Biochemist: The site on this acyl-CoA thioesterase, from the Bacteroidota/Chlorobiota group, combines a strand edge, a nonpolar patch and several glutamates. How does a minibinder cover the greasy surface while satisfying the polar groups around it?

The target is: MLKHVSKVRVRYADTDQMKVVYHGRYFEYFEQARGDMLRGLGLPYAEIERQGVLIVVIEAFAKYKKSLTYDDLLEIETTVREAPVAKIRIEYRVFREGDPDPFVEGYTVHSFLNAATGRPTRAPAQLIQLIEEALNVPGQRRA

The starting binder is: EIEIHIKLVFEDGLYYYEIRRIDDDRPPLRFRVDPDDLVSLDNVPVAKFFSYVIRFFLDAFDLDS

The two are predicted to dock like this:
């Protein structure tokens, strides 16, 4: 599986009057983490859009197990288990640094649209290739 | 534990995001979405939209929190 870890410090702006991170804020953390993952693969969102493909969130889910507070250092793990065809599923686990148990878990599902026609299309070939290569990183070039 | 599920639906020529809490028997809340807002350079506007409406959704149902 492909994994990426992003680090985020919780700021006051992320919290409510009880000093805990708003439930909905985690979807912004997910977005930041998947952007970091794509940049790490060498194919940021802007490049995909320049190639004529638009990305749409068609499903999102979050399970809130424990609350996070101001000044916590978060580690946001993204996981992709398979290369996309028409959709990509990305899983998220949010940890507080030093704590092995996740505080929040979730996923998003994205579809791809052809920018010129607005019609559904397959994932960009470059994205598929980069994900397939990342899934096979442990020495898949051997004879 | 709270579980929030969001799904994009297309009905009668219009797009909606349906938001529900999994452990809640009430019907999903629906928010109409313009097609131009579904896509973004990096999904930032959509993620912020989810953050905003979920806060409203949870606050509207729980005055004790």
């Amino acid at each position: 599986m492909l994994k990426h870890v992003s680090k985020v410090r919780v700021r006051y702006a992320d919290t409510d009057q009880m000093k805990v991170v708003y439930h909905g804020r985690y979807f912004e953390y997910f977005e930041q983490a998947r952007g970091d993952m794509l940049r790490g693969l060498g194919l940021p969102y802007a490049e995909i859009e320049r190639q004529g493909v638009l990305i749409v969130v068609i499903e999102a889910f979050a399970k809130y197990k424990k609350s996070l507070t101001y000044d916590d250092l978060l580690e946001i793990e993204t996981t992709v288990r398979e290369a996309p065809v028409a959709k990509i599923r990305i899983e998220y686990r949010v940890f507080r640094e030093g704590d092995p148990d996740p505080f929040v878990e979730g996923y998003t599902v994205h579809s791809f649209l052809n920018a010129a026609t607005g019609r559904p299309t397959r994932a960009p070939a470059q994205l598929i290739q980069l994900i397939e290569e990342a899934l096979n990183v442990p020495g898949q070039r051997r004879a | 534990e709270i579980e929030i599920h969001i799904k994009l639906v297309f009905e009668d020529g219009l797009y909606y995001y349906e938001i529900r809490r999994i452990d809640d028997d009430r019907p999903p809340l629906r928010f109409r979405v313009d097609p131009d807002d579904l896509v973004s350079l990096d999904n930032v506007p959509v993620a912020k939209f989810f953050s905003y409406v979920i806060r409203f959704f949870l606050d509207a149902f729980d005055l004790d929190s």

Structural biologist: The structures and binding effects here are all computed, not measured. The binder's first strand pairs with the target's backbone from I58 to Y64, while its second helix lies across the target's H23, G24, F27 and E28. Each variant is made from the incumbent, the best design so far, and compared with it.

Biochemist: What is the expected outcome of F to A at position 50?

Structural biologist: Likely comparable to the start, which remains the incumbent. In the binder's second helix, F50 rests against the target's F27 and V57. Alanine makes no lasting contact, and the binder's S51 loses its hydrogen bond to the target's E28. The contacts don't explain why these losses cost so little.

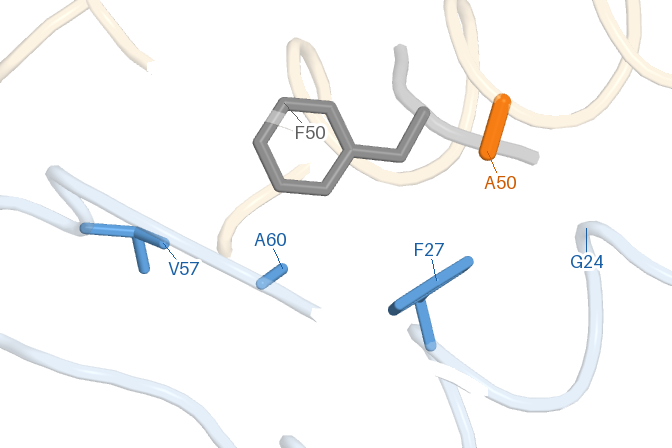
F to A at position 50, with the old side chain gray, the new one orange, and the target's G24, F27, V57 and A60 blue. Here and below, any dashes link polar atoms that lie close in one sampled model; only those that persist from model to model count as bonds in the text.

Biochemist: Does K to Q at position 48 hurt binding?

Structural biologist: No, predicted binding is essentially unchanged, and lysine stays. On the same helix, K48 lies against the target's E28, which glutamine only grazes. A positive charge here seems dispensable despite the nearby acid.

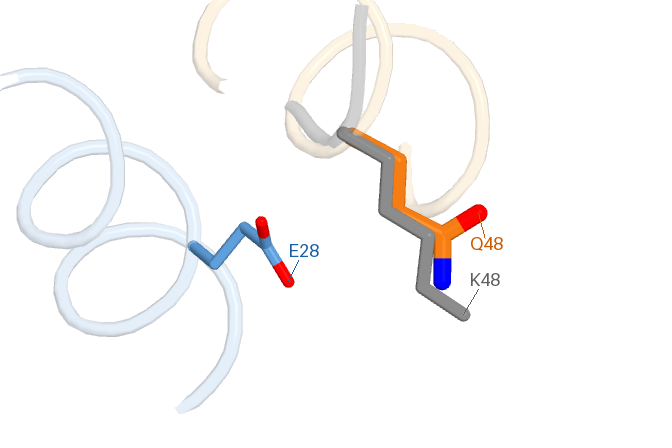
K to Q at position 48, beside the target's E28.

Biochemist: With I to F at position 2, is binding tightened or loosened?

Structural biologist: Seemingly neither in the prediction, so the incumbent stands. Either residue, on the binder's first strand, contacts the target's H23 and Y64 and keeps the backbone hydrogen bond with Y64. The ring fits but brings no evident advantage.

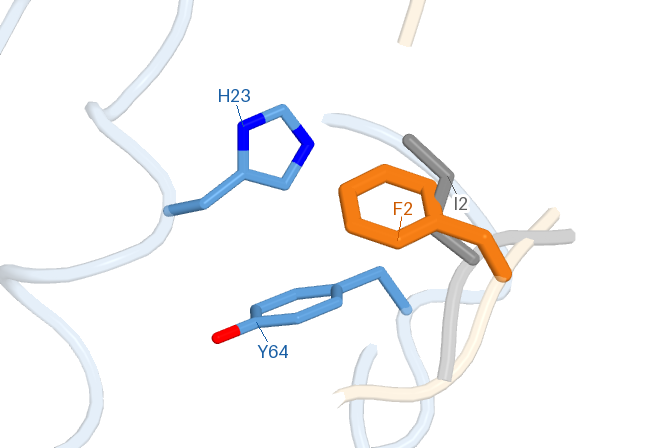
I to F at position 2, with the target's H23 and Y64.

Biochemist: Can the variant with S to N at position 51 out-bind the incumbent?

Structural biologist: Yes, it is predicted to, and it becomes the incumbent. In the second helix, S51 touches the target's G24 and hydrogen-bonds to its E28. Asparagine does likewise, and also meets the target's R25 and hydrogen-bonds to its backbone. The longer amide probably bridges polar groups that a hydroxyl cannot span. Elsewhere, the binder's I22 gains contact with the target's F61.

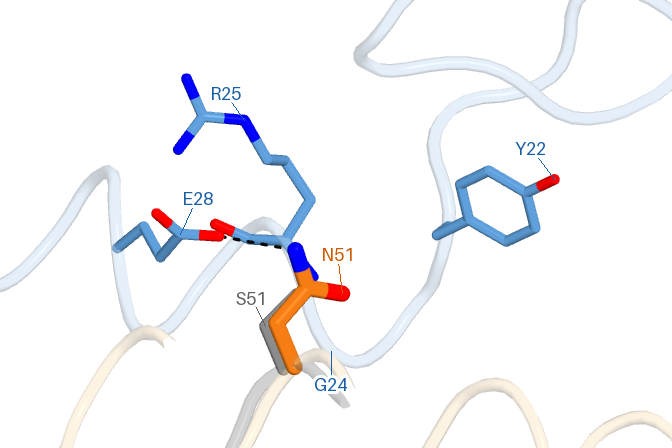
S to N at position 51, with the target's Y22, G24, R25 and E28.

Biochemist: Does A to G at position 47 make a weaker or stronger partner?

Structural biologist: Weaker, as modelled, so alanine stays. A47 nestles against the target's E28 and E31, whereas glycine offers only a backbone hydrogen bond to E31. The binder's I4 and I22 lose contacts, and its D42 approaches the target's like-charged E49. Removing the methyl plausibly costs both fit and stability in the second helix.

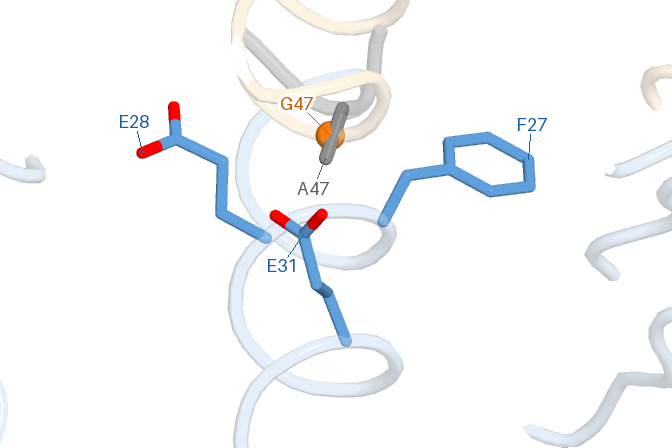
A to G at position 47, with the target's F27, E28 and E31.

Biochemist: If L to I at position 41 were adopted, would it be worth keeping?

Structural biologist: Not especially; expected binding barely changes, and leucine stays. Both side chains skim the target's E49 from a binder loop. A salt bridge appears between the binder's K48 and the target's E28, without evident benefit.

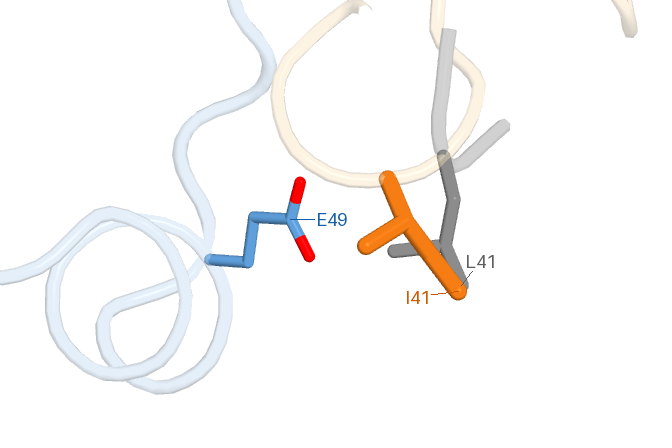
L to I at position 41, near the target's E49.

Biochemist: How should L to I at position 8 compare with the incumbent?

Structural biologist: Binding is predicted to be greatly impaired, so leucine stays. Both first-strand residues contact the target's I58 and pair with its backbone. Elsewhere, the binder's I4, K48 and N51 lose their packing with the target's F27, E28 and R25 respectively, and the binder's R55 nears the positive R25. Branching next to the backbone may shift how the binder sits, though the local contacts don't show why.

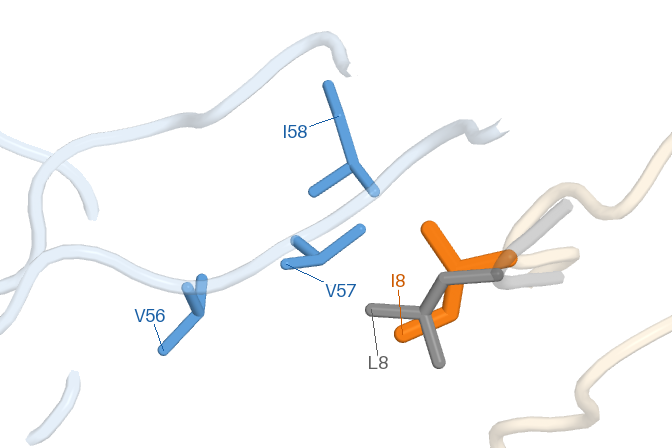
L to I at position 8, with the target's V56, V57 and I58.

Biochemist: Does I to L at position 2 hurt binding?

Structural biologist: No, it is predicted to help, and L2 joins N51 in the incumbent. Leucine keeps the same contacts with the target's H23 and Y64, backbone bond included. The binder's E1, L41 and V46 gain packing with the target's K63, E49 and V57 respectively, while the binder's I4, I22 and K48 lose some. Since phenylalanine brings no gain here, shape may matter more than bulk.

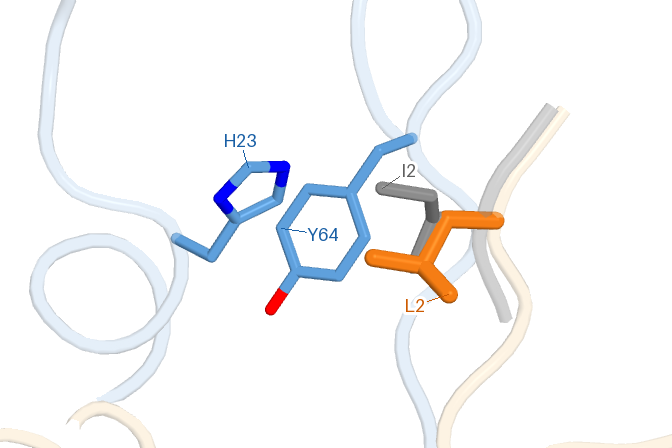
I to L at position 2, with the target's H23 and Y64.

Biochemist: With L to F at position 8, is binding tightened or loosened?

Structural biologist: Greatly loosened, by the look of the prediction, so the change is dropped. Contact and backbone pairing with the target's I58 persist, but the binder's N51 again loses its packing with the target's R25. With isoleucine also faring badly, this position seems to need leucine's particular shape.

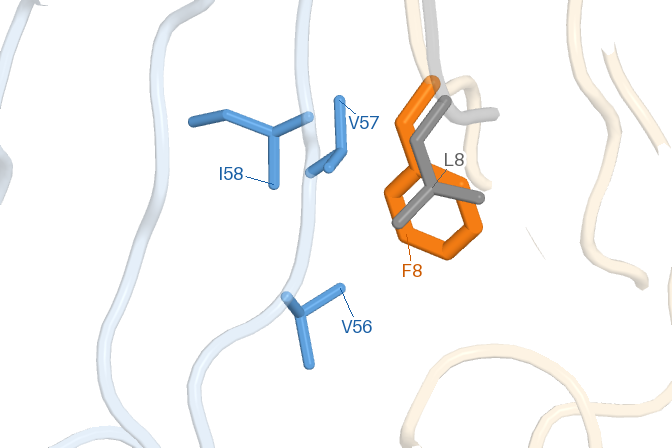
L to F at position 8, with the target's V56, V57 and I58.

Biochemist: Can the variant with S to N at position 65 out-bind the incumbent?

Structural biologist: No, the prediction is a tie, and serine stays. At the binder's C-terminus, serine brushes the target's M18, while asparagine settles against it. A chain end may be too mobile for that contact to count.

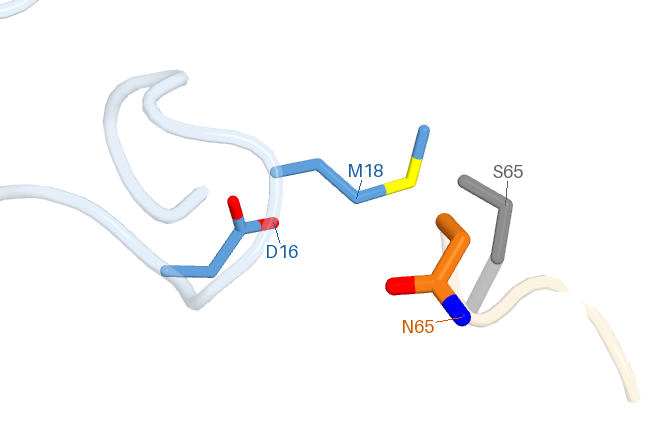
S to N at position 65, with the target's D16 and M18.

Biochemist: Is the variant with N to R at position 43 a weaker or stronger partner?

Structural biologist: Weaker, it appears from the model, so asparagine stays. In the incumbent, this loop residue hydrogen-bonds to the target's Y45 and I55 backbone and lies against its V57. Arginine trades all that for a glancing contact with the target's E31. The binder's N51 also loses its packing and hydrogen bond with the target's R25. A compact amide probably fits where a long cation cannot.

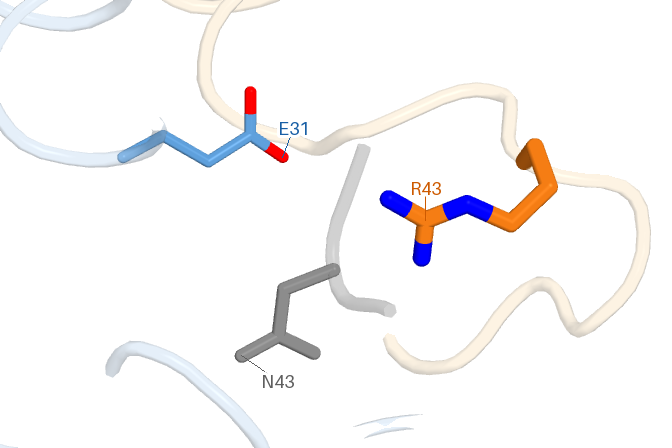
N to R at position 43, near the target's E31, with the old binder laid onto the new pose.

Biochemist: Would K to R at position 48 be worth keeping?

Structural biologist: No, computed binding declines with it. In this background, lysine and arginine alike scarcely reach the target's E28, but with arginine the binder's N51 loses its packing against the target's R25. Given that glutamine is tolerated in the starting design, the bulky guanidinium is a likelier cause than any need for lysine.

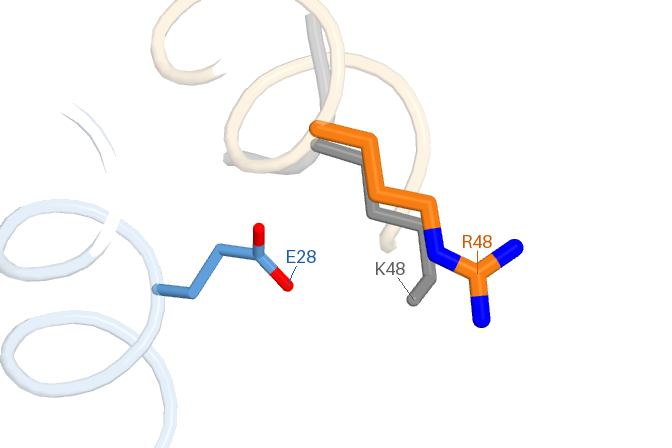
K to R at position 48, beside the target's E28.

Biochemist: What is expected of D to A at position 42?

Structural biologist: Likely impaired relative to the incumbent, which stands. In the binder's loop, D42 leans on the target's Y45; alanine meets the target's L54 instead. The binder's L38 and F50 gain contacts, but its N43 loses the bond to the target's I55 backbone, and its L41 and N51 lose packing. Aspartate may help hold the loop in position.

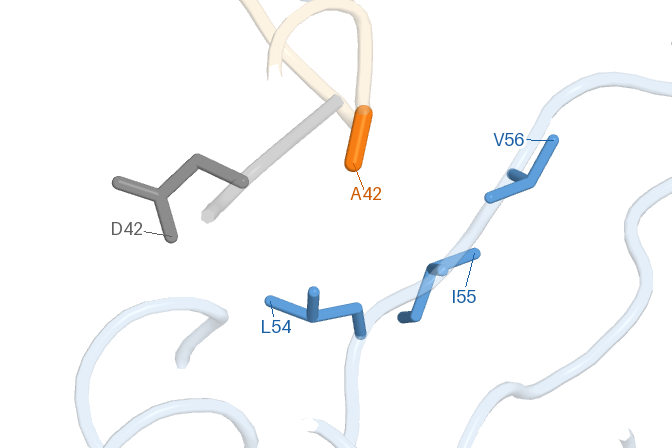
D to A at position 42, with the target's L54, I55 and V56 and the old binder laid onto the new pose.

Biochemist: Does D to Q at position 42 hurt binding?

Structural biologist: Yes, it is predicted to, so aspartate stays. Glutamine gives up the target's Y45 and only grazes its E49. Despite gains at the binder's K48 and F50, its L41, N43 and N51 suffer the same losses as with alanine. Polarity alone seems insufficient; aspartate's length, charge or both may matter.

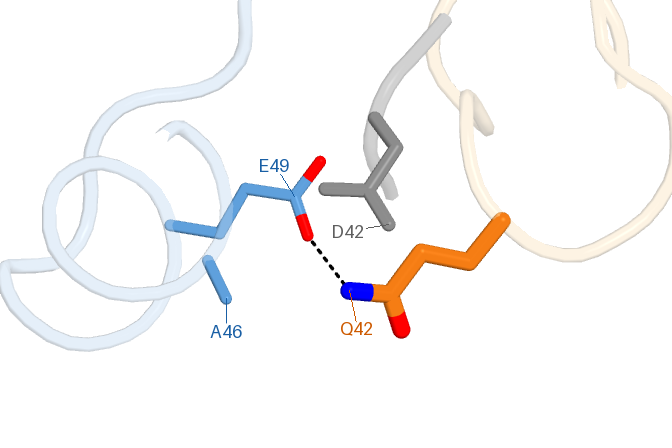
D to Q at position 42, with the target's A46 and E49 and the old binder laid onto the new pose.

Biochemist: With R to L at position 55, is binding tightened or loosened?

Structural biologist: Sharply loosened in the prediction, so arginine stays. From the second helix, both residues lie against the target's Y22, but with leucine the binder's N43 loses its bond to the target's I55 backbone. Arginine's flat, charged end can interact favorably with an aromatic ring, which leucine may be unable to match.

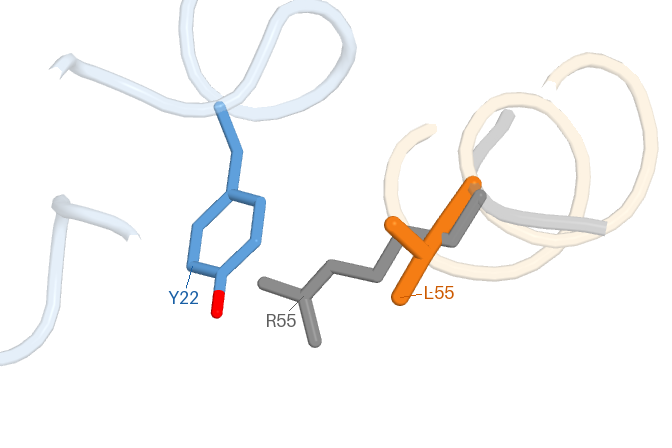
R to L at position 55, beside the target's Y22.

Biochemist: Can the variant with L to R at position 41 out-bind the incumbent?

Structural biologist: No, it is predicted to fall short and is set aside. Arginine turns leucine's contact with the target's E49 into a salt bridge, and the binder's L38 meets the target's V56. However, the binder's N43 loses its bond to the target's I55, and N51 its packing with the target's R25. The ion pair may come at the expense of the loop's placement, whereas the similarly sized isoleucine is tolerated in an earlier incumbent.

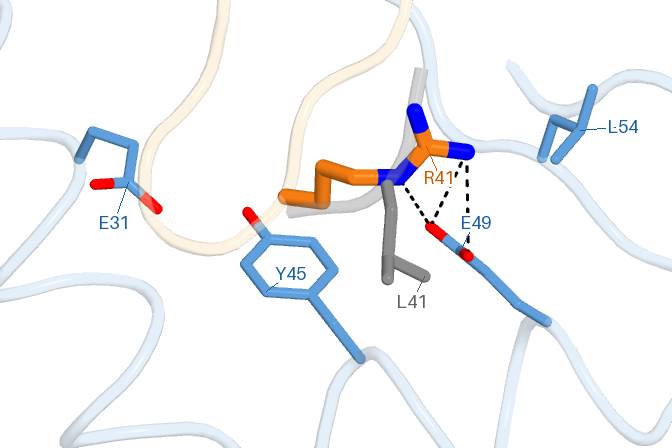
L to R at position 41, with the target's E31, Y45, E49 and L54 and the old binder laid onto the new pose.

Biochemist: Does R to Q at position 55 make a weaker or stronger partner?

Structural biologist: Far weaker, as modelled, and arginine stays. Glutamine still contacts the target's Y22; the binder's L38 gains packing with the target's V56, while N51 loses it with the target's R25. Neither a greasy nor a neutral polar replacement serves, which suggests arginine's charge or reach matters, though the contacts don't explain so large a drop.

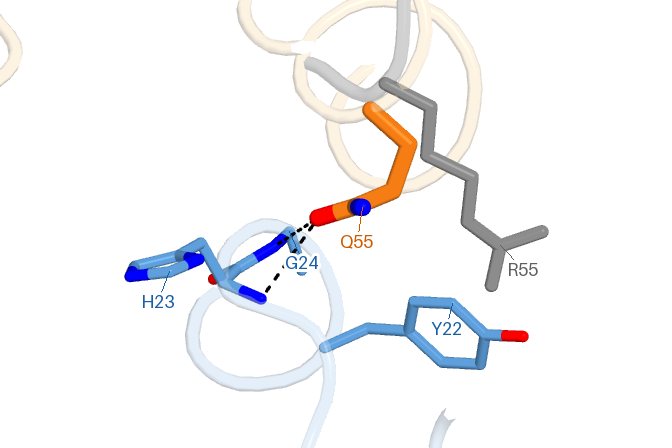
R to Q at position 55, with the target's Y22, H23 and G24.

Biochemist: Which design comes out best overall?

Structural biologist: The one carrying S to N at position 51 and I to L at position 2. It is predicted to bind far better than the start, with a confidently modelled interface.

Its sequence is: ELEIHIKLVFEDGLYYYEIRRIDDDRPPLRFRVDPDDLVSLDNVPVAKFFNYVIRFFLDAFDLDS

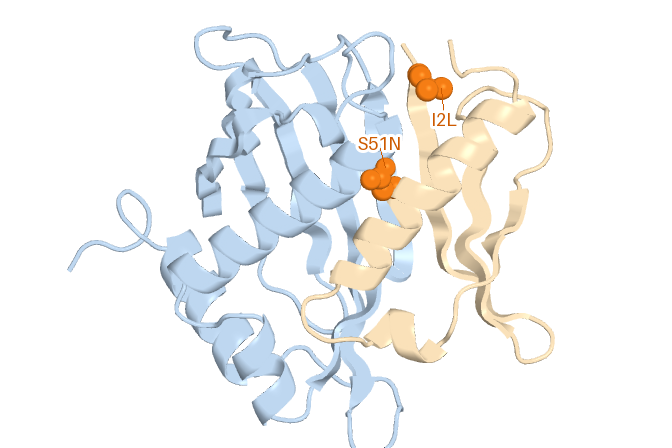
The final complex, with the target pale blue, the binder pale orange, and side chains that differ from the start as orange spheres.

Biochemist: So what does this target want from a binder?

Structural biologist: The predictions favor a strand paired along the target's edge, with leucine at binder positions 2 and 8. On the binder's second helix, they favor alanine at 47, asparagine at 51 to link the target's R25 backbone and E28, and arginine at 55 against the target's Y22. In the binder's loop, they favor D42 and N43, short polar residues beside the target's Y45.

They tolerate alanine at binder position 50, glutamine at 48, phenylalanine at 2, isoleucine at 41 and asparagine at 65. They disfavor glycine at 47, alanine or glutamine at 42, and arginine at 41, 43 or 48, however inviting the target's glutamates look. Above all, they argue against isoleucine or phenylalanine at 8 and leucine or glutamine at 55.